# Reading a minibinder interface on a phage tail assembly protein

A methionine stands out from this site on a phage tail assembly protein, offering a flexible, nonpolar side chain for a binder to surround. Nearby lie a hydrophobic patch and a helix bearing several arginines.

The target: MNAVIDPKEFDAAQAAAAKAAAAADPYTYTHKLQKPLDYEGKHYESLTFNWGKLTGNDSIAIEAELTALNQPVIIPSMSAGYLIRMACRACTEPIGVDVIGAMSIRDYNTIRTKARNFLLRSDL

The starting minibinder, 63 residues long: SDKDLIAMLIEDFPLAVKILGSPEKAKEYLKKDEKEFLNEEQKKIMEKALDILVEIVKEEESQ

Folding the sequences together gives this model.
């Protein structure tokens, strides 16, 4: 096998592929915590949210959960409980609402805002 | 920080007033909506901030 590859050409191709992959999914958001969190024995510095994996079943489940808590959702985009549960279901790590609630207000509000923006998008 | 909480409420309150039709309804909505994600000190700060925001809107309405 004569597989001589120019190292610079290989590195350039890898960099191009990484850039294309990073731009390929507008439904993915990685949040770097402004204030890293230690919570229940775990250390959090970033979380990734894949909004694209969410379906109508997630919305139905979230609204059912909130109704059971006597917090029925009137306007999903104005419901902190809805938006944070939506973010938790989109997160690539298994987290509950308590993890996001333990964050700084700035981190909490940024994640909530990203969830709201995804929910309100009409032109993707 | 307290500044970040107050900034969040300043952003949320006018939208809640527009949707719910009154500053009093907006205050009660936000108190219930946010309490799950705030500690006890932050809830006290939120209540005071919302009381001030209600007064501001009521003063504007009396103009």
């Amino acid at each position: 096998m004569n597989a001589v590859i120019d190292p610079k050409e290989f590195d350039a191709a890898q960099a191009a592929a990484a850039k294309a992959a990073a731009a390929a999914d507008p439904y993915t958001y990685t949040h770097k915590l402004q204030k890293p969190l230690d919570y229940e024995g775990k250390h959090y510095e970033s979380l990734t949210f894949n909004w694209g994996k969410l379906t109508g079943n997630d919305s139905i489940a979230i609204e059912a959960e909130l109704t059971a808590l006597n917090q029925p959702v009137i306007i999903p985009s104005m419901s902190a409980g809805y938006l944070i549960r939506m973010a938790c279901r989109a997160c690539t790590e298994p987290i509950g609402v308590d993890v996001i609630g333990a964050m700084s207000i700035r981190d909490y509000n940024t994640i909530r805002t990203k969830a709201r923006n995804f929910l309100l998008r009409s032109d993707l | 920080s307290d500044k970040d909480l107050i900034a969040m409420l300043i952003e949320d309150f006018p939208l809640a007033v527009k949707i719910l039709g009154s500053p009093e309804k907006a205050k009660e909505y936000l108190k219930k909506d946010e309490k799950e994600f705030l500690n006890e000190e932050q809830k006290k700060i939120m209540e005071k901030a919302l009381d001030i925001l209600v007064e501001i809107v009521k003063e504007e309405e009396s103009q």

All structures here are predicted, and every binding outcome is computed from them rather than measured.

Residues numbered 70 and above belong to the target, and all lower numbers below refer to the binder. At the start, binder helix 1 runs past I105, R106 and R112 toward the methionine, M78. Helix 2 meets M78, S79 and A80, and the following loop places F37 beside I84 and Y108.

## Helix 1, helix 2 and the following loop

For D33Y with E36Q, the computed outcome against the starting design is strongly negative for binding. D33 hydrogen-bonds to the backbone of A80, and E36 forms a salt bridge with R85. With both carboxylates gone, the binder cannot be placed reliably, and we keep the starting design.

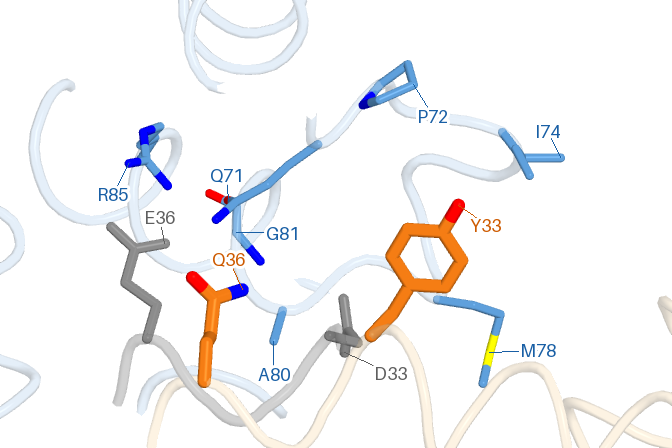
D33Y and E36Q near target A80 and R85, with old side chains gray, new ones orange and target residues blue. The close-ups each come from a single predicted structure, whose polar contacts are dashed; the text goes by what most predictions agree on, which may be fewer bonds.

Given E11A and L20F, predicted binding rises. E11 only grazes N109, and alanine makes no lasting contact, while F20 just reaches I75 from a previously unengaged position. These small changes do not clearly explain the gain. Both mutations carry forward.

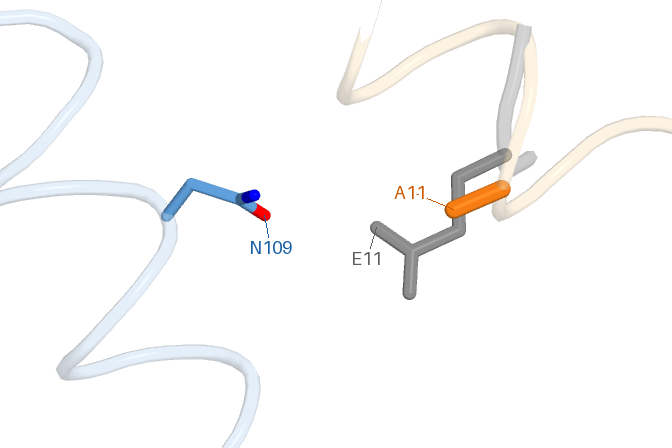
E11A beside target N109.

The L5D, M8I design is predicted to underperform the best design so far by a wide margin. M8 lies against Y108, N109 and R112, whereas branched isoleucine only brushes N109, and L9 takes over that surface. D5 gains a backbone hydrogen bond with N109 and a salt bridge to R106, but D4 loses I105 and R106. This exchange of partners suggests that helix 1 slips.

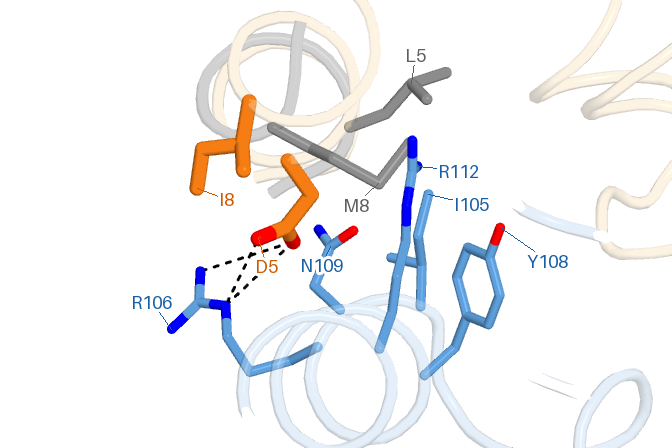
L5D and M8I against target I105, R106, Y108, N109 and R112.

For A16L, E34D and F37M, we expect much weaker binding. Beforehand, A16 skims M78, E34 bonds to Y108 and R112, and F37 nestles among A80, G81, I84, V97 and Y108. The variant has no dependable placement. A shorter acid may not reach its partners, and methionine may fill the ring's space poorly.

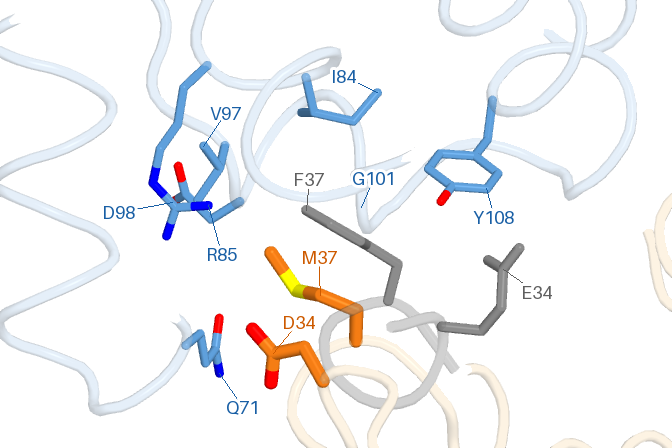
F37M and E34D, overlaid on the earlier pose, near target I84, V97 and Y108.

With E34Q and L38F, the modelled result is a loss of binding. Q34 keeps the hydrogen bond to Y108 but, being neutral, gives up the salt bridge to R112. F38 settles against I105 and Y108, while Q42 leaves I105 and F37 leaves V97, so the added ring may displace its neighbours.

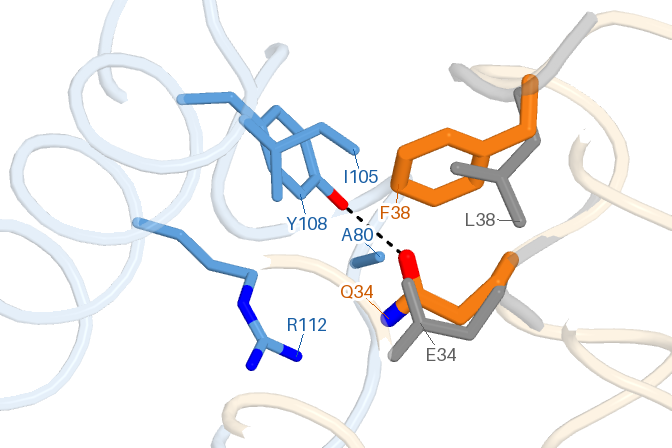
E34Q and L38F near target I105, Y108 and R112, with the old binder overlaid on the new pose.

Carrying A11E, E34L and D51N, the binder is predicted to bind more strongly than the best design so far. The restored E11 now hydrogen-bonds to N109, and position 51 stays out of contact. L34 trades the bonds to Y108 and R112 for light contact with them and A80, and F37 loses V97. The contacts explain the gain only partly, but the E34 salt bridge appears dispensable. All three mutations carry forward.

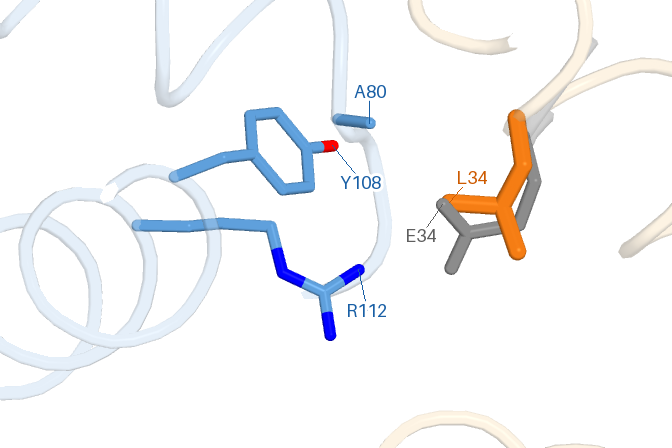
E34L beside target A80, Y108 and R112.

## The surface around target I105 and Y108

Computed against this new design, D4E with F37M is strongly negative for binding. D4 rests against I105 and pairs with R106, while F37 covers the hydrophobic patch. No convincing complex emerges, although charge and hydrophobicity are preserved, which suggests that side-chain shape matters.

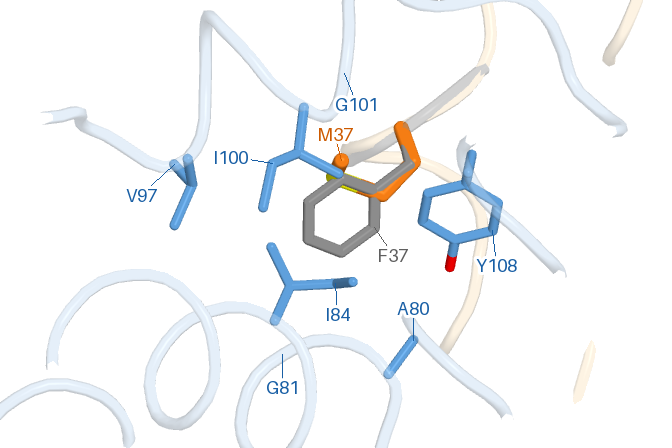
F37M, overlaid on the earlier pose, among target A80, G81, I84 and Y108.

Given M8R and K32Q, predicted binding drops sharply, and the binder's position becomes uncertain. K32 has only a glancing contact with N70 to lose. The likelier cause is R8, which would put a positive charge beside R112, where methionine offers a neutral surface.

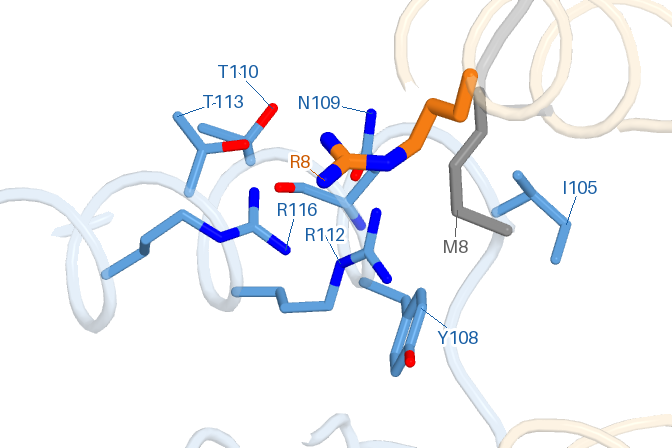
M8R, overlaid on the earlier pose, near target Y108, N109 and R112.

The set L5F, E11F and Y29M greatly underperforms the best design so far in predicted binding. It enlarges the residue against I105 and removes the groups that hydrogen-bond to N109 and the M78 backbone. Without a trustworthy arrangement to inspect, we cannot apportion the loss.

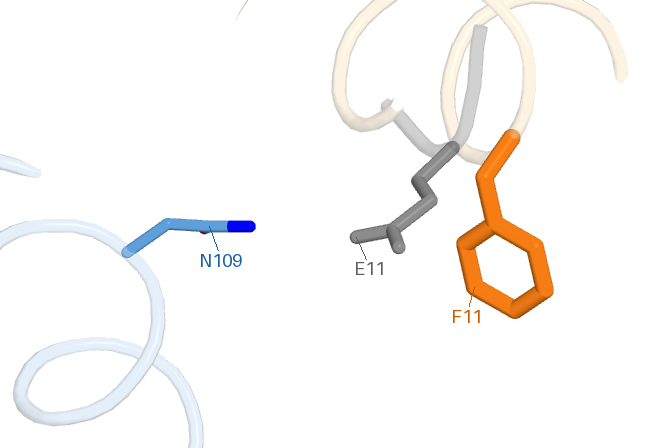
E11F, overlaid on the earlier pose, beside target N109.

For D4Y, D33I and F37A, we expect far weaker binding. Tyrosine cannot form the salt bridge to R106, isoleucine's side chain cannot hydrogen-bond to A80, and alanine would leave the ring's space mostly empty. The binder finds no clear seat on the target.

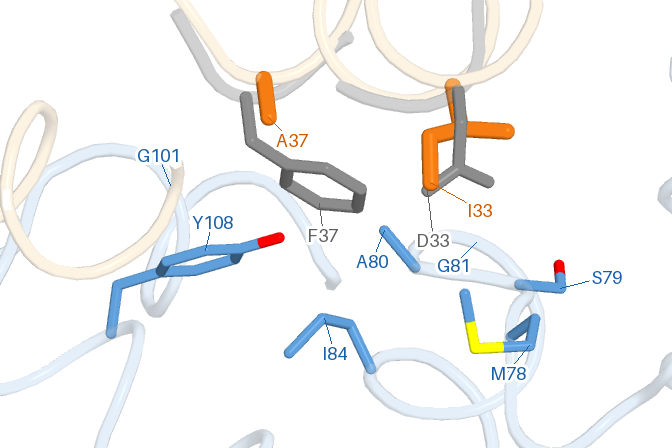
F37A and D33I, overlaid on the earlier pose, near target S79, A80, I84 and Y108.

With D4E, L5H and F37Y, the modelled result is a large loss of binding, with no settled orientation. The first two mutations alter the residues facing I105 and R106. Tyrosine keeps the ring at 37 but adds a hydroxyl, which the nonpolar surface around I84 may accommodate poorly.

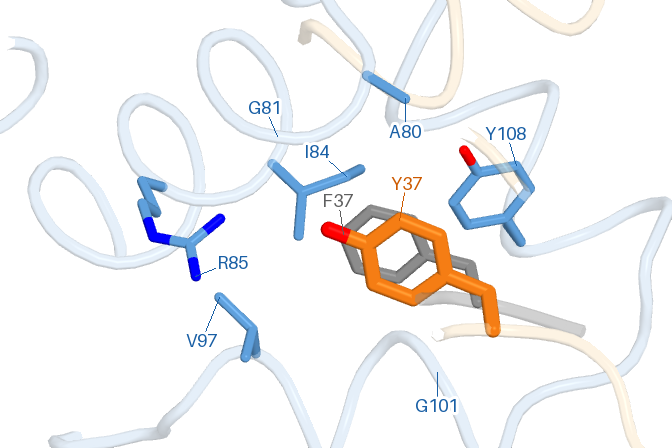
F37Y, overlaid on the earlier pose, among target G81, I84, V97 and Y108.

Carrying M8D and L34F, the design is expected to be a much weaker binder, and its docking is unresolved. Aspartate might seem a good partner for R112, but it lacks methionine's nonpolar reach across Y108 and N109. Phenylalanine may also crowd the space that L34 occupies near A80 and Y108.

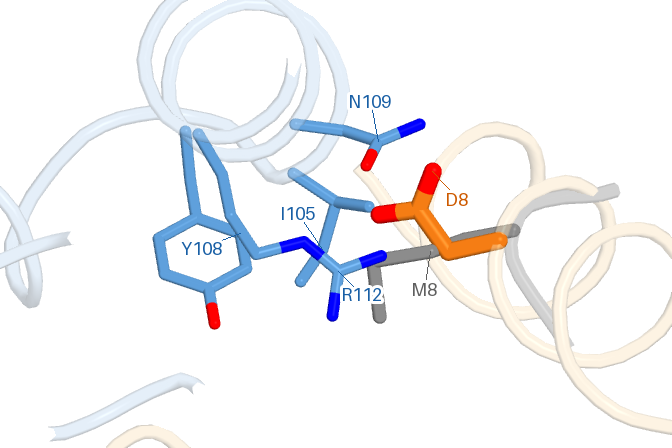
M8D, overlaid on the earlier pose, near target Y108, N109 and R112.

For L5Y with M8L, the computed outcome is strongly negative for binding. Y5 contacts R106 as well as I105, and D12 gains a salt bridge to R116. However, L8 only grazes N109, D4 loses its close fit against I105 and R106, and E11 loses its hydrogen bond. Like isoleucine, leucine seems a poor substitute for unbranched methionine, although both designs also change L5.

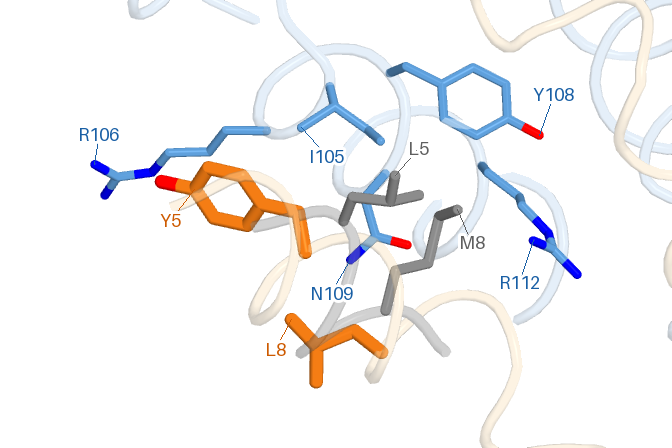
M8L and L5Y against target I105, R106, Y108 and N109.

Given D4F and E36N, predicted binding falls steeply. The mutations remove the acids paired with R106 and R85, and no reliable complex remains. These salt bridges, on separate target helices, may help orient the binder.

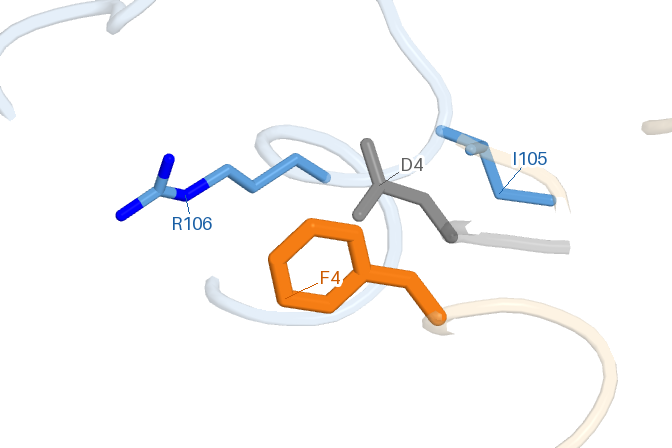
D4F beside target I105 and R106.

## Target M78 and the surrounding polar contacts

The I10K, A16P design outperforms the best design so far in predicted binding. Position 10 has no lasting target contact before or after, but P16 sits against M78, which alanine only skims. F20 now meets I74 and M78, and K32 hydrogen-bonds to the backbone of N70. Proline may reshape helix 1 to close around the methionine, though K10 could also contribute. Both mutations carry forward.

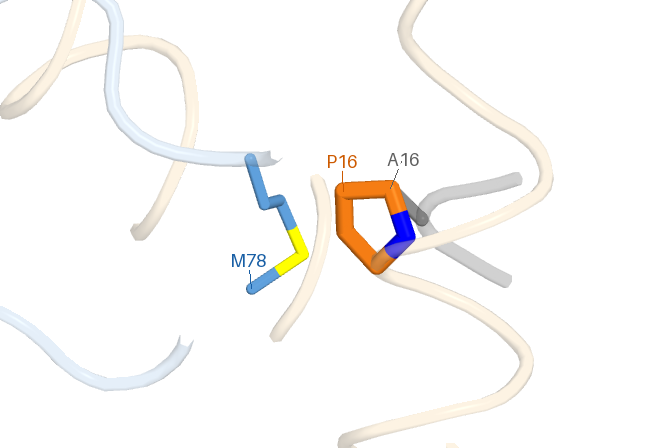
A16P beside target M78.

For E11I with D12S, we expect weaker binding than this new design's. I11 loses the hydrogen bond to N109, and S12 replaces the salt bridge to R112 with a hydrogen bond. A neutral hydroxyl probably compensates only partly for the lost charge.

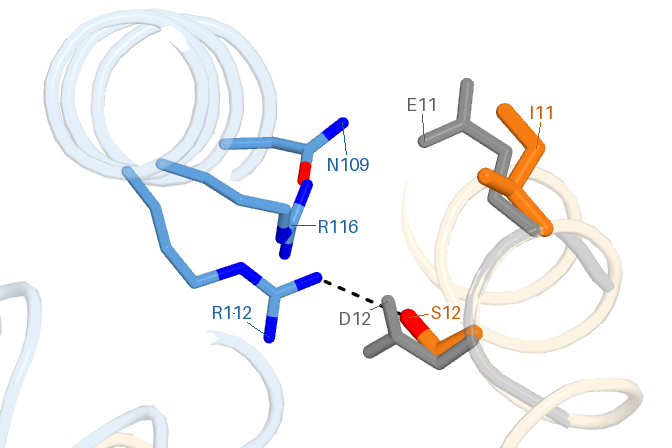
D12S and E11I near target N109, R112 and R116.

With D33L and E36Q, the modelled result is a large loss of binding, and the placement is again uncertain. The polar partners of the A80 backbone and R85 are gone, as with D33Y and E36Q. Because both designs share E36Q, we cannot separate the two positions.

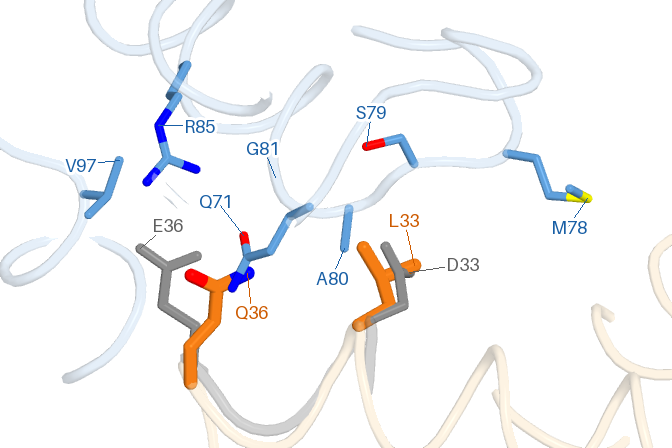
D33L and E36Q, overlaid on the earlier pose, near target S79, A80 and R85.

Carrying L15F, K32Q and F37V, the binder is predicted to be far weaker. F15 adds contact with I75, but P16, I19 and F20 all lose M78, as though the larger ring pushes them away. Q32 loses the bond to N70, and the small V37 retains only Y108 from the hydrophobic patch.

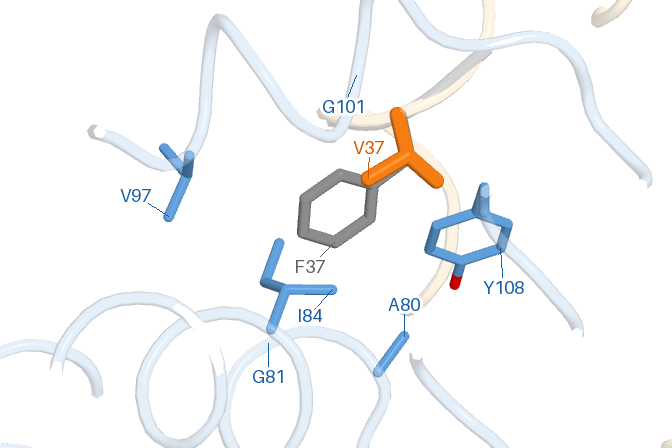
F37V among target A80, G81, I84 and Y108.

For Y29R with L34K, the computed outcome is strongly negative for binding, with no well-defined complex. Y29 both leans on M78 and hydrogen-bonds to its backbone, a dual role that arginine may not reproduce. K34 would also bring a positive charge near R112.

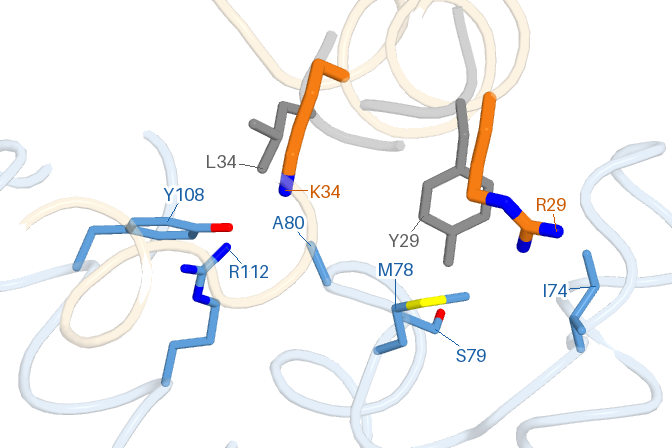
L34K and Y29R, overlaid on the earlier pose, near target M78, Y108 and R112.

## What the site asks of a binder

The best design overall carries I10K, A16P, L20F, E34L and D51N. It is predicted to bind far better than the start, with a confidently modelled interface.

Its sequence: SDKDLIAMLKEDFPLPVKIFGSPEKAKEYLKKDLKEFLNEEQKKIMEKALNILVEIVKEEESQ

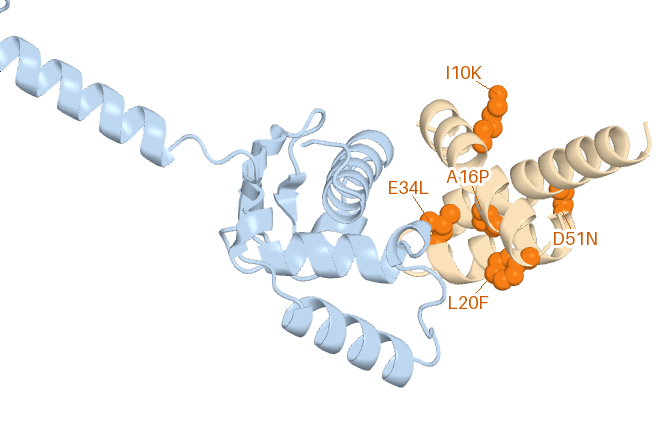
The final complex, with the target pale blue, the binder pale orange and side chains that differ from the start as orange spheres.

Because every design changes several residues, the preferences at single positions are inferences. The predictions favor a nonpolar collar around target M78, built from L15, P16, I19, F20 and Y29. They also favor phenylalanine at 37 against A80, G81, I84 and Y108, methionine at 8 across Y108, N109 and R112, and leucine at 5 against I105.

Around these, they favor acids at 4, 12 and 36 facing R106, R112 and R85, along with hydrogen bonds from E11 to N109 and from Y29, K32 and D33 to the target backbone. Position 34 can do without a charge. The predictions argue against replacing M8 or F37, even with similar residues, against stripping the acids from 4, 12, 33 and 36, and against bringing positive charge close to target R112.